User: How does an antibody grip a surface crowded with long, flexible, positively charged side chains, right beside a stretch of hydrophobic residues and prolines? That is the problem posed by this site on an HTH merR-type domain-containing protein from a Bacteroidota bacterium.

The target sequence: MPSTKRYYTLSEIATLLHVPEYQARRWVRLFLALPPRKMYRIPAESLPLLQKVRTGVYVHRLRGQELRAFVEGKANLPTAVDYPTLLRTLLAEIEACLKELGDPPLKEP

The starting antibody Fv: VH: EVKLVESGGGLVKPGGSLKLSCAASGFDLDEYEMSWVRQTADKRLEWVASIYLSGQIYYSGSVKGRFTISRDIARNILYLQMSSLRSEDTAMYYCARYDDPTDTIAYWGQGTLVTVSA VL: DVVVTQTPLSLPVSLGDQASISCRSSQSLLGNDGYNNLEWYLQKPGQSPKLLIYKASNRLSGVPDRFSGSGSGTDFTLKISRVEAEDLGVYYCFQDLQVPLTFGGGTKLEIK

Expert: Charged groups need partners to repay the cost of shedding water, while nonpolar ones need a close fit. The target presents Arg25, Arg26 and Arg29 on a helix, followed by a loop running through Pro36 and Lys38. Binder residues carry HC or LC for heavy or light chain, numbered sequentially along each; all others are the target's. Every structure and outcome here is a computed prediction, with no experiment to confirm it.

User: What does HC Pro101Glu do in CDR-H3?

Expert: It is predicted to leave binding about the same. The proline only grazes target Tyr22 and Arg25, and the glutamate grazes Arg25 without forming a salt bridge. The starting design remains the running best.

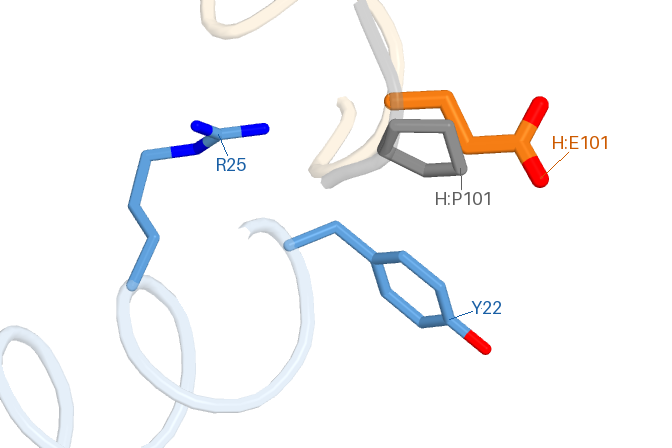
HC Pro101Glu beside target Tyr22 and Arg25, with the old side chain gray, the new one orange and the target's residues blue. Here and below, any dashes link polar atoms that lie close in one sampled model; a bond that most other predictions lack is treated as absent in the text.

User: What about HC Glu33Asp + Ser54Phe + Pro101Arg?

Expert: This design is predicted to improve binding and becomes the running best. In CDR-H1, HC Asp33 keeps the glutamate's salt bridge to target Arg29. In CDR-H2, HC Phe54 rests against Phe31, Leu32 and Ala33, where serine made only glancing contact. HC Arg101 lies against Tyr22 and hydrogen-bonds to it. Both new contacts plausibly help, but their shares cannot be separated.

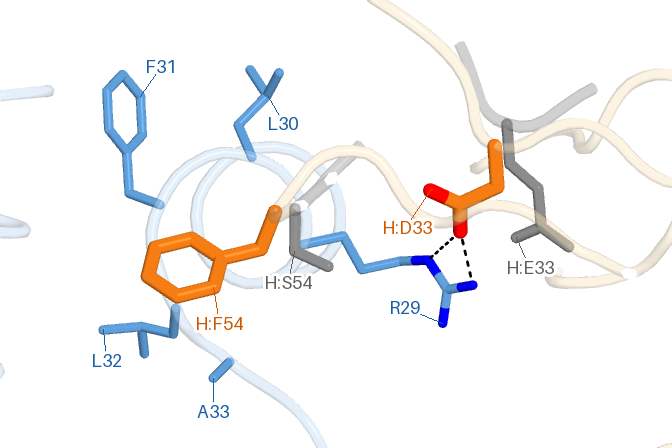
HC Ser54Phe and Glu33Asp with target Arg29, Leu30, Phe31, Leu32 and Ala33.

User: And HC Leu53Asn + LC Leu97Val + LC Val99Thr?

Expert: Expected affinity hardly moves, so none is kept. HC Asn53 retains the leucine's contact with target Leu30 and adds a hydrogen bond to the Arg29 backbone. In CDR-L3, however, LC positions 97 and 99 lose their backbone hydrogen bonds to Lys38 and Pro36. Gains and losses may cancel.

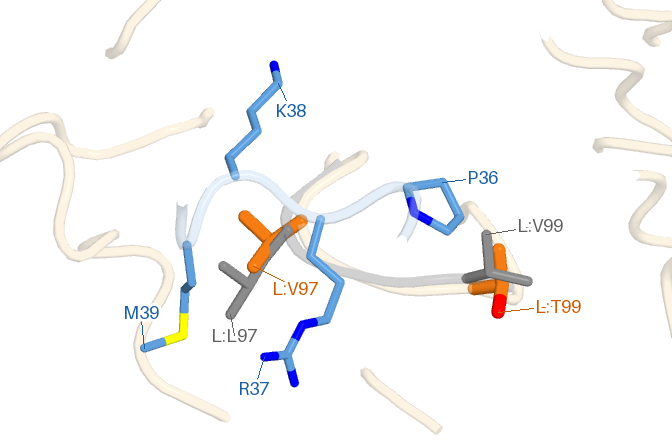
LC Leu97Val and Val99Thr near target Pro36, Arg37, Lys38 and Met39.

User: What happens with HC Tyr98Gln in CDR-H3?

Expert: It is expected to reduce affinity and is dropped. Both side chains touch target Arg29, but an aromatic ring probably gives arginine's flat guanidinium group a better surface than an amide does. Hydrogen bonds to Leu34, Arg37 and Lys38 also disappear elsewhere.

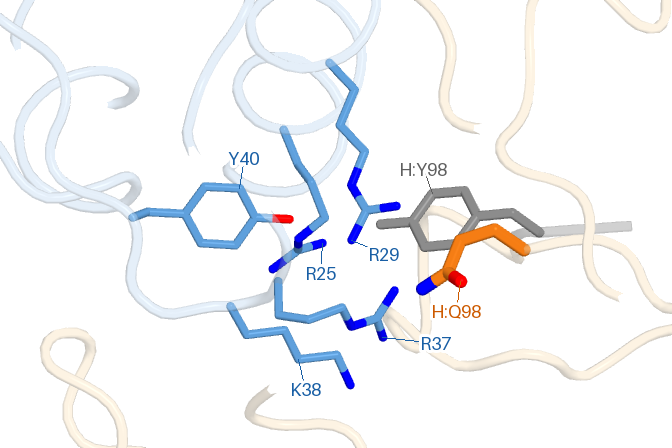
HC Tyr98Gln with target Arg25, Arg29, Arg37, Lys38 and Tyr40.

User: How does HC Glu31Asp + HC Phe54Ser + LC Val99Tyr fare?

Expert: The combination is predicted to impair binding, so the running best stands. HC Asp31 keeps the salt bridge to target Arg26 and adds one to Arg68. But HC Ser54 gives up the ring's contacts with Phe31, Leu32 and Ala33, and LC Tyr99 touches Pro36 without the former backbone hydrogen bond. Lost hydrophobic contact is a plausible cause, though not an isolated one.

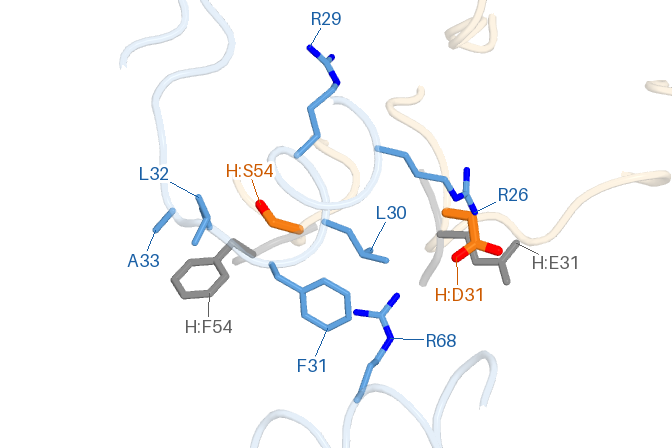
HC Glu31Asp and Phe54Ser with target Arg26, Arg29, Leu30, Phe31, Leu32, Ala33 and Arg68.

User: And HC Tyr98Asp + LC Val99Tyr?

Expert: This pair is predicted to impair binding severely and is discarded. The old residues lie against target Arg29 and Pro36, but the new complex is too uncertain for its contacts to be read. LC Tyr99 allowed a defined complex in the previous design, so suspicion leans toward losing the HC Tyr98 ring.

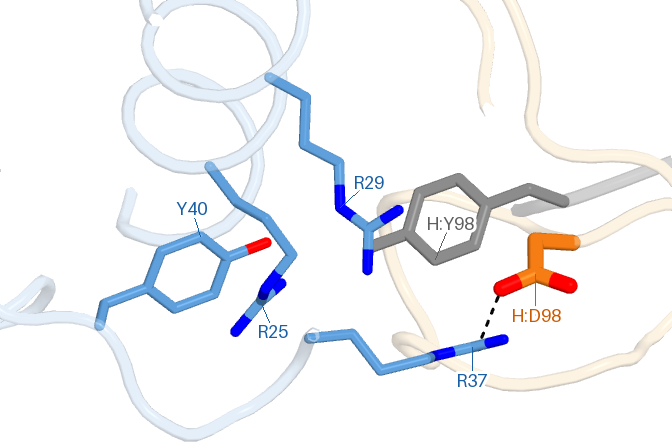
HC Tyr98Asp with target Arg25, Arg29, Arg37 and Tyr40.

User: What does LC Leu97Lys do?

Expert: Predicted binding is essentially unchanged, and the leucine stays. This position hydrogen-bonds to target Lys38 backbone to backbone, which lysine does equally well. That may explain why even a positive side chain is tolerated.

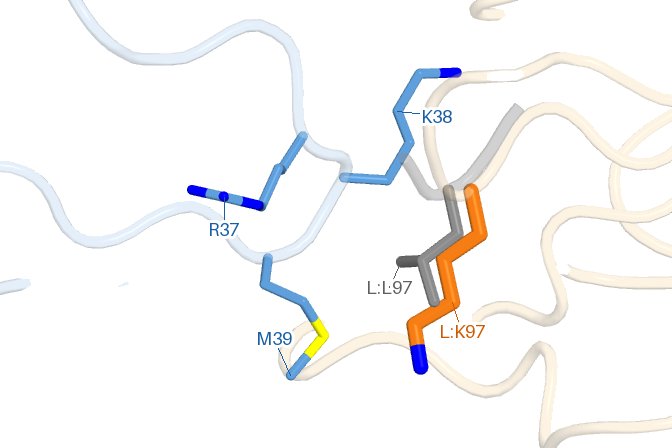
LC Leu97Lys beside target Arg37, Lys38 and Met39.

User: What about HC Tyr32Phe + LC Asp96Glu?

Expert: Affinity is expected to hold about level, and neither is adopted. Without its hydroxyl, HC Phe32 loses the hydrogen bond to target Arg26 and only brushes it. LC Glu96 keeps a backbone hydrogen bond with Lys38 but loses the salt bridge. Neither lost interaction appears essential here.

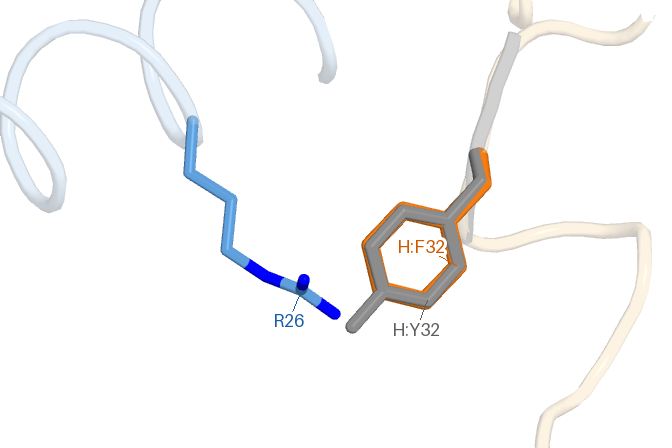
HC Tyr32Phe next to target Arg26.

User: And HC Tyr32Asn + Phe54Val + Asp103Asn?

Expert: Together they are expected to reduce affinity sharply, and the running best is retained. No reliable arrangement of the complex emerges. The design removes the rings facing target Arg26 and the Phe31 patch, and neutralizes HC Asp103, which forms salt bridges from CDR-H3 to both Arg25 and Lys38. Any of these could contribute.

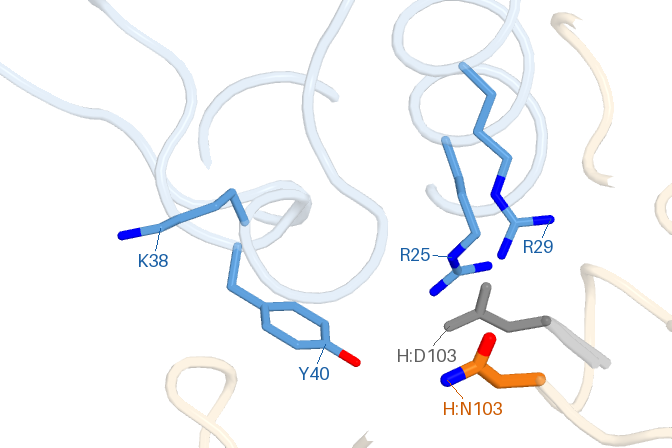
HC Asp103Asn with target Arg25, Arg29, Lys38 and Tyr40.

User: What comes of HC Gln56Val + HC Asp103Tyr + LC Leu97Gln?

Expert: This design is predicted to impair binding greatly and is set aside. Again the complex cannot be placed with confidence. Valine cannot make HC Gln56's side-chain hydrogen bond to the target Leu34 backbone, and LC Leu97's bond to Lys38 cannot be checked. Tyrosine puts a bulky neutral ring where a carboxylate joined Arg25 and Lys38. Replacing HC Asp103 is common to both of these designs, which is suggestive but not proof.

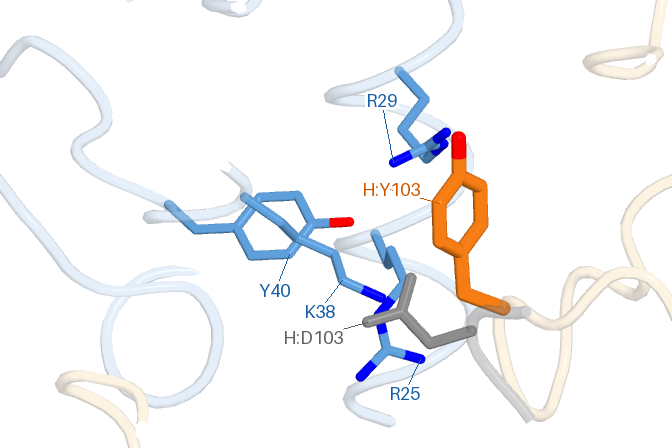
HC Asp103Tyr, overlaid on the earlier design's pose, with target Arg25, Arg29, Lys38 and Tyr40.

User: How about HC Gln56Phe + Asp100Glu?

Expert: The pair is expected to enhance affinity, and both carry forward into a new running best. HC Gln56 touched target Ala33 and hydrogen-bonded to Leu34; phenylalanine trades that bond for contact along Ala33, Leu34, Pro35 and Pro36, a nonpolar stretch suited to a ring. In CDR-H3, the longer HC Glu100 keeps the Arg26 salt bridge and the backbone hydrogen bond to Arg25, and now also leans on Arg25. Either could account for the gain.

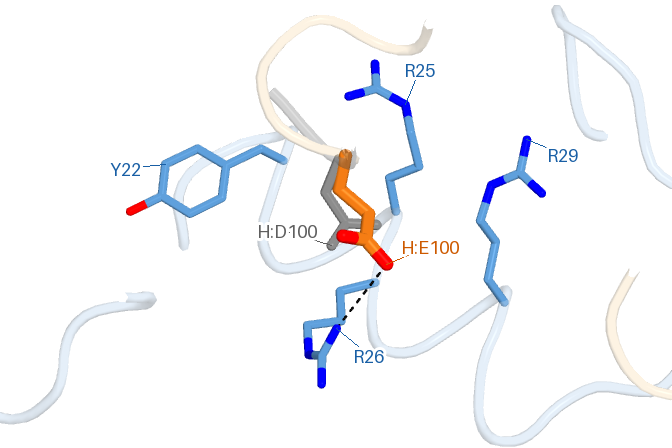
HC Asp100Glu with target Tyr22, Arg25, Arg26 and Arg29.

User: What does HC Asp103Glu do?

Expert: It is predicted to impair binding drastically, so aspartate stays. Glutamate still pairs with target Arg25, but loses the salt bridge, backbone hydrogen bond and packing with Lys38. Since the charge is the same, the extra methylene probably spoils the geometry needed to hold both partners.

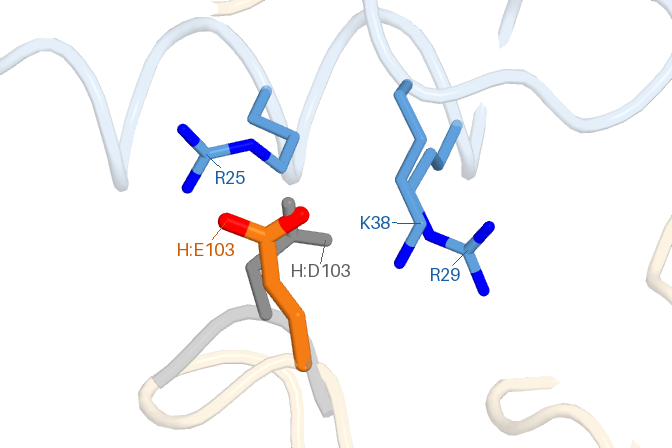
HC Asp103Glu with target Arg25, Arg29 and Lys38.

User: And HC Glu100Gln?

Expert: This substitution is expected to reduce affinity and is not kept. Glutamine has nearly the same shape and preserves the backbone hydrogen bond to target Arg25, but loses the Arg26 salt bridge and the packing against Arg25. Negative charge therefore seems to matter here.

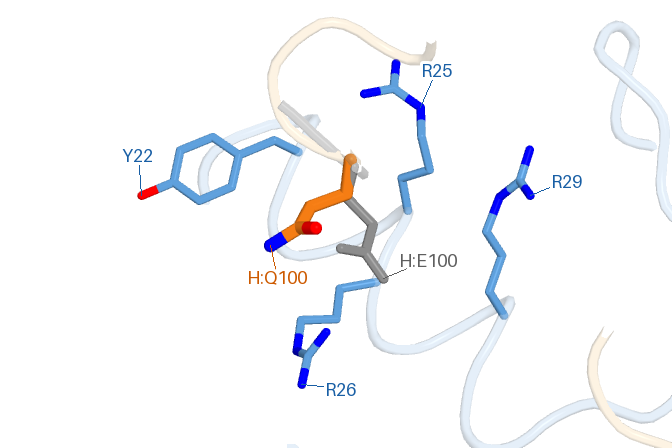
HC Glu100Gln with target Tyr22, Arg25, Arg26 and Arg29.

User: What about LC Asn37Tyr in CDR-L1?

Expert: It is predicted to improve binding and joins the running best. Asparagine and tyrosine both rest against target Lys38, so the contacts alone do not explain the gain. The ring may offer a broader surface to lysine's hydrocarbon chain.

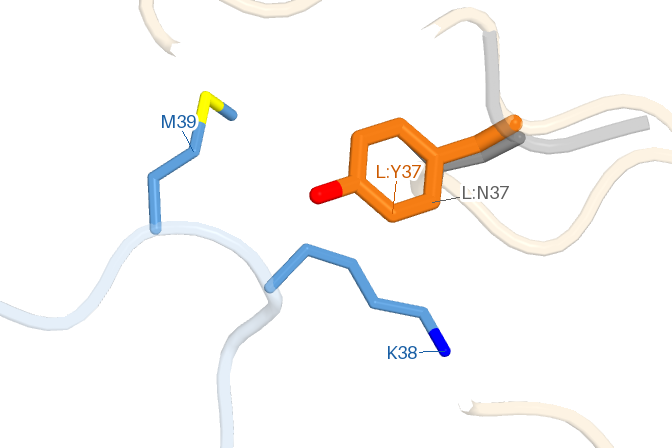
LC Asn37Tyr beside target Lys38 and Met39.

User: How does HC Tyr52Arg + LC Asp96Lys + LC Leu97Phe do?

Expert: The design is expected to reduce affinity steeply and is left behind. In CDR-H2, HC Arg52 still touches target Pro36 but brings positive charge close to Arg29. LC Lys96 loses the Lys38 salt bridge and finds no stable contact, though LC Phe97 lies closer against Lys38 than leucine did. HC Asp103 also loses its Arg25 salt bridge and part of its hold on Lys38. Repulsion from this positive surface is a likely contributor.

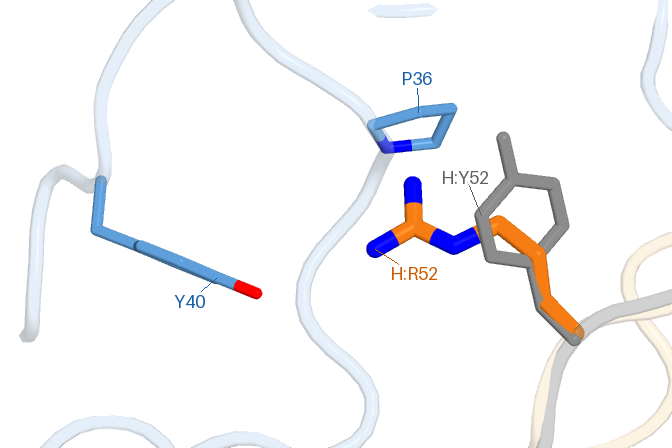
HC Tyr52Arg near target Pro36 and Tyr40, with the old binder overlaid on the new pose.

User: And HC Asp33Glu + Phe54Gly + Tyr98Glu?

Expert: These are predicted to impair binding, and the running best is unchanged. The antibody shifts on the target. HC Glu33 keeps the Arg29 salt bridge, but HC Gly54 abandons the patch from Leu30 to Ala33 for a backbone hydrogen bond to Lys107. HC Glu98 makes no lasting contact where tyrosine met Arg29. Removing both rings may be what lets the binder slide.

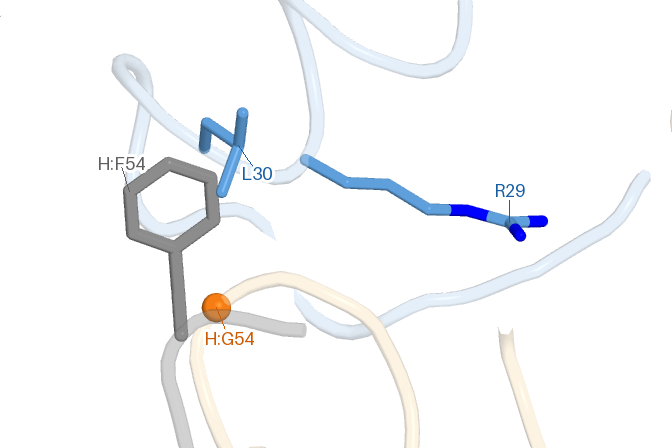
HC Phe54Gly near target Arg29 and Leu30, with the old binder overlaid on the new pose.

User: What happens with HC Asp103Leu?

Expert: It is expected to reduce affinity heavily and is rejected. Leucine still touches target Arg25, but both salt bridges and the backbone hydrogen bond to Lys38 are gone. Like the other replacements here, it apparently cannot link the two positive side chains.

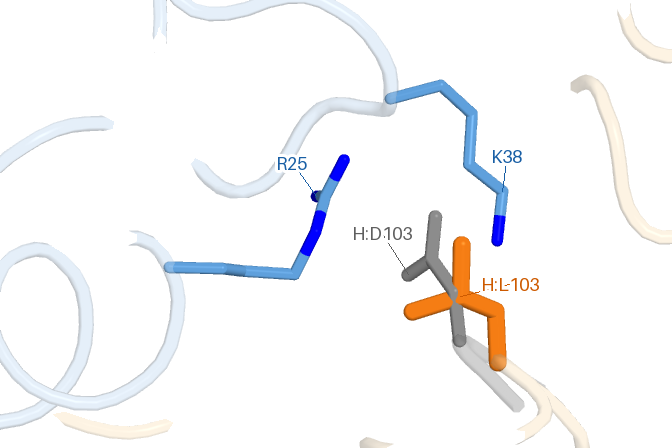
HC Asp103Leu with target Arg25 and Lys38.

User: Which design is best overall?

Expert: The one carrying HC Glu33Asp + Ser54Phe + Gln56Phe + Asp100Glu + Pro101Arg together with LC Asn37Tyr. It is predicted to improve binding greatly over the start, with a confidently modelled interface.

Its sequence: VH: EVKLVESGGGLVKPGGSLKLSCAASGFDLDEYDMSWVRQTADKRLEWVASIYLFGFIYYSGSVKGRFTISRDIARNILYLQMSSLRSEDTAMYYCARYDERTDTIAYWGQGTLVTVSA VL: DVVVTQTPLSLPVSLGDQASISCRSSQSLLGNDGYNYLEWYLQKPGQSPKLLIYKASNRLSGVPDRFSGSGSGTDFTLKISRVEAEDLGVYYCFQDLQVPLTFGGGTKLEIK

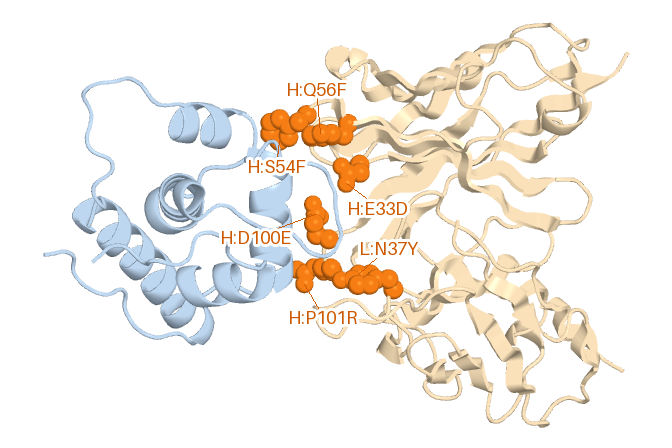
The whole final complex, with the target pale blue, the binder pale orange and side chains that differ from the start as orange spheres.

User: What does this target want from a binder?

Expert: The predictions favor precisely placed acids supported by aromatic rings. The clearest requirement is aspartate at HC 103, spanning target Arg25 and Lys38. An acid at HC 100 pairs with Arg26, as does HC Glu31, and one at HC 33 pairs with Arg29.

Tyrosines are favored at HC 98 against Arg29 and at LC 37 against Lys38. Phenylalanines at HC 54 and 56 cover the nonpolar stretch from Leu30 to Pro36, and HC Arg101 engages Tyr22, although these three arrive only in combinations. LC 97 appears more permissive.

The predictions argue against lengthening or neutralizing HC Asp103, removing the charge at HC 100, or stripping the rings from HC 54 and 98. Positive charge facing Arg29 or Lys38 looks risky too. Nor is negative charge enough by itself: an acid seems useful only where it can reach its partner without displacing a better contact.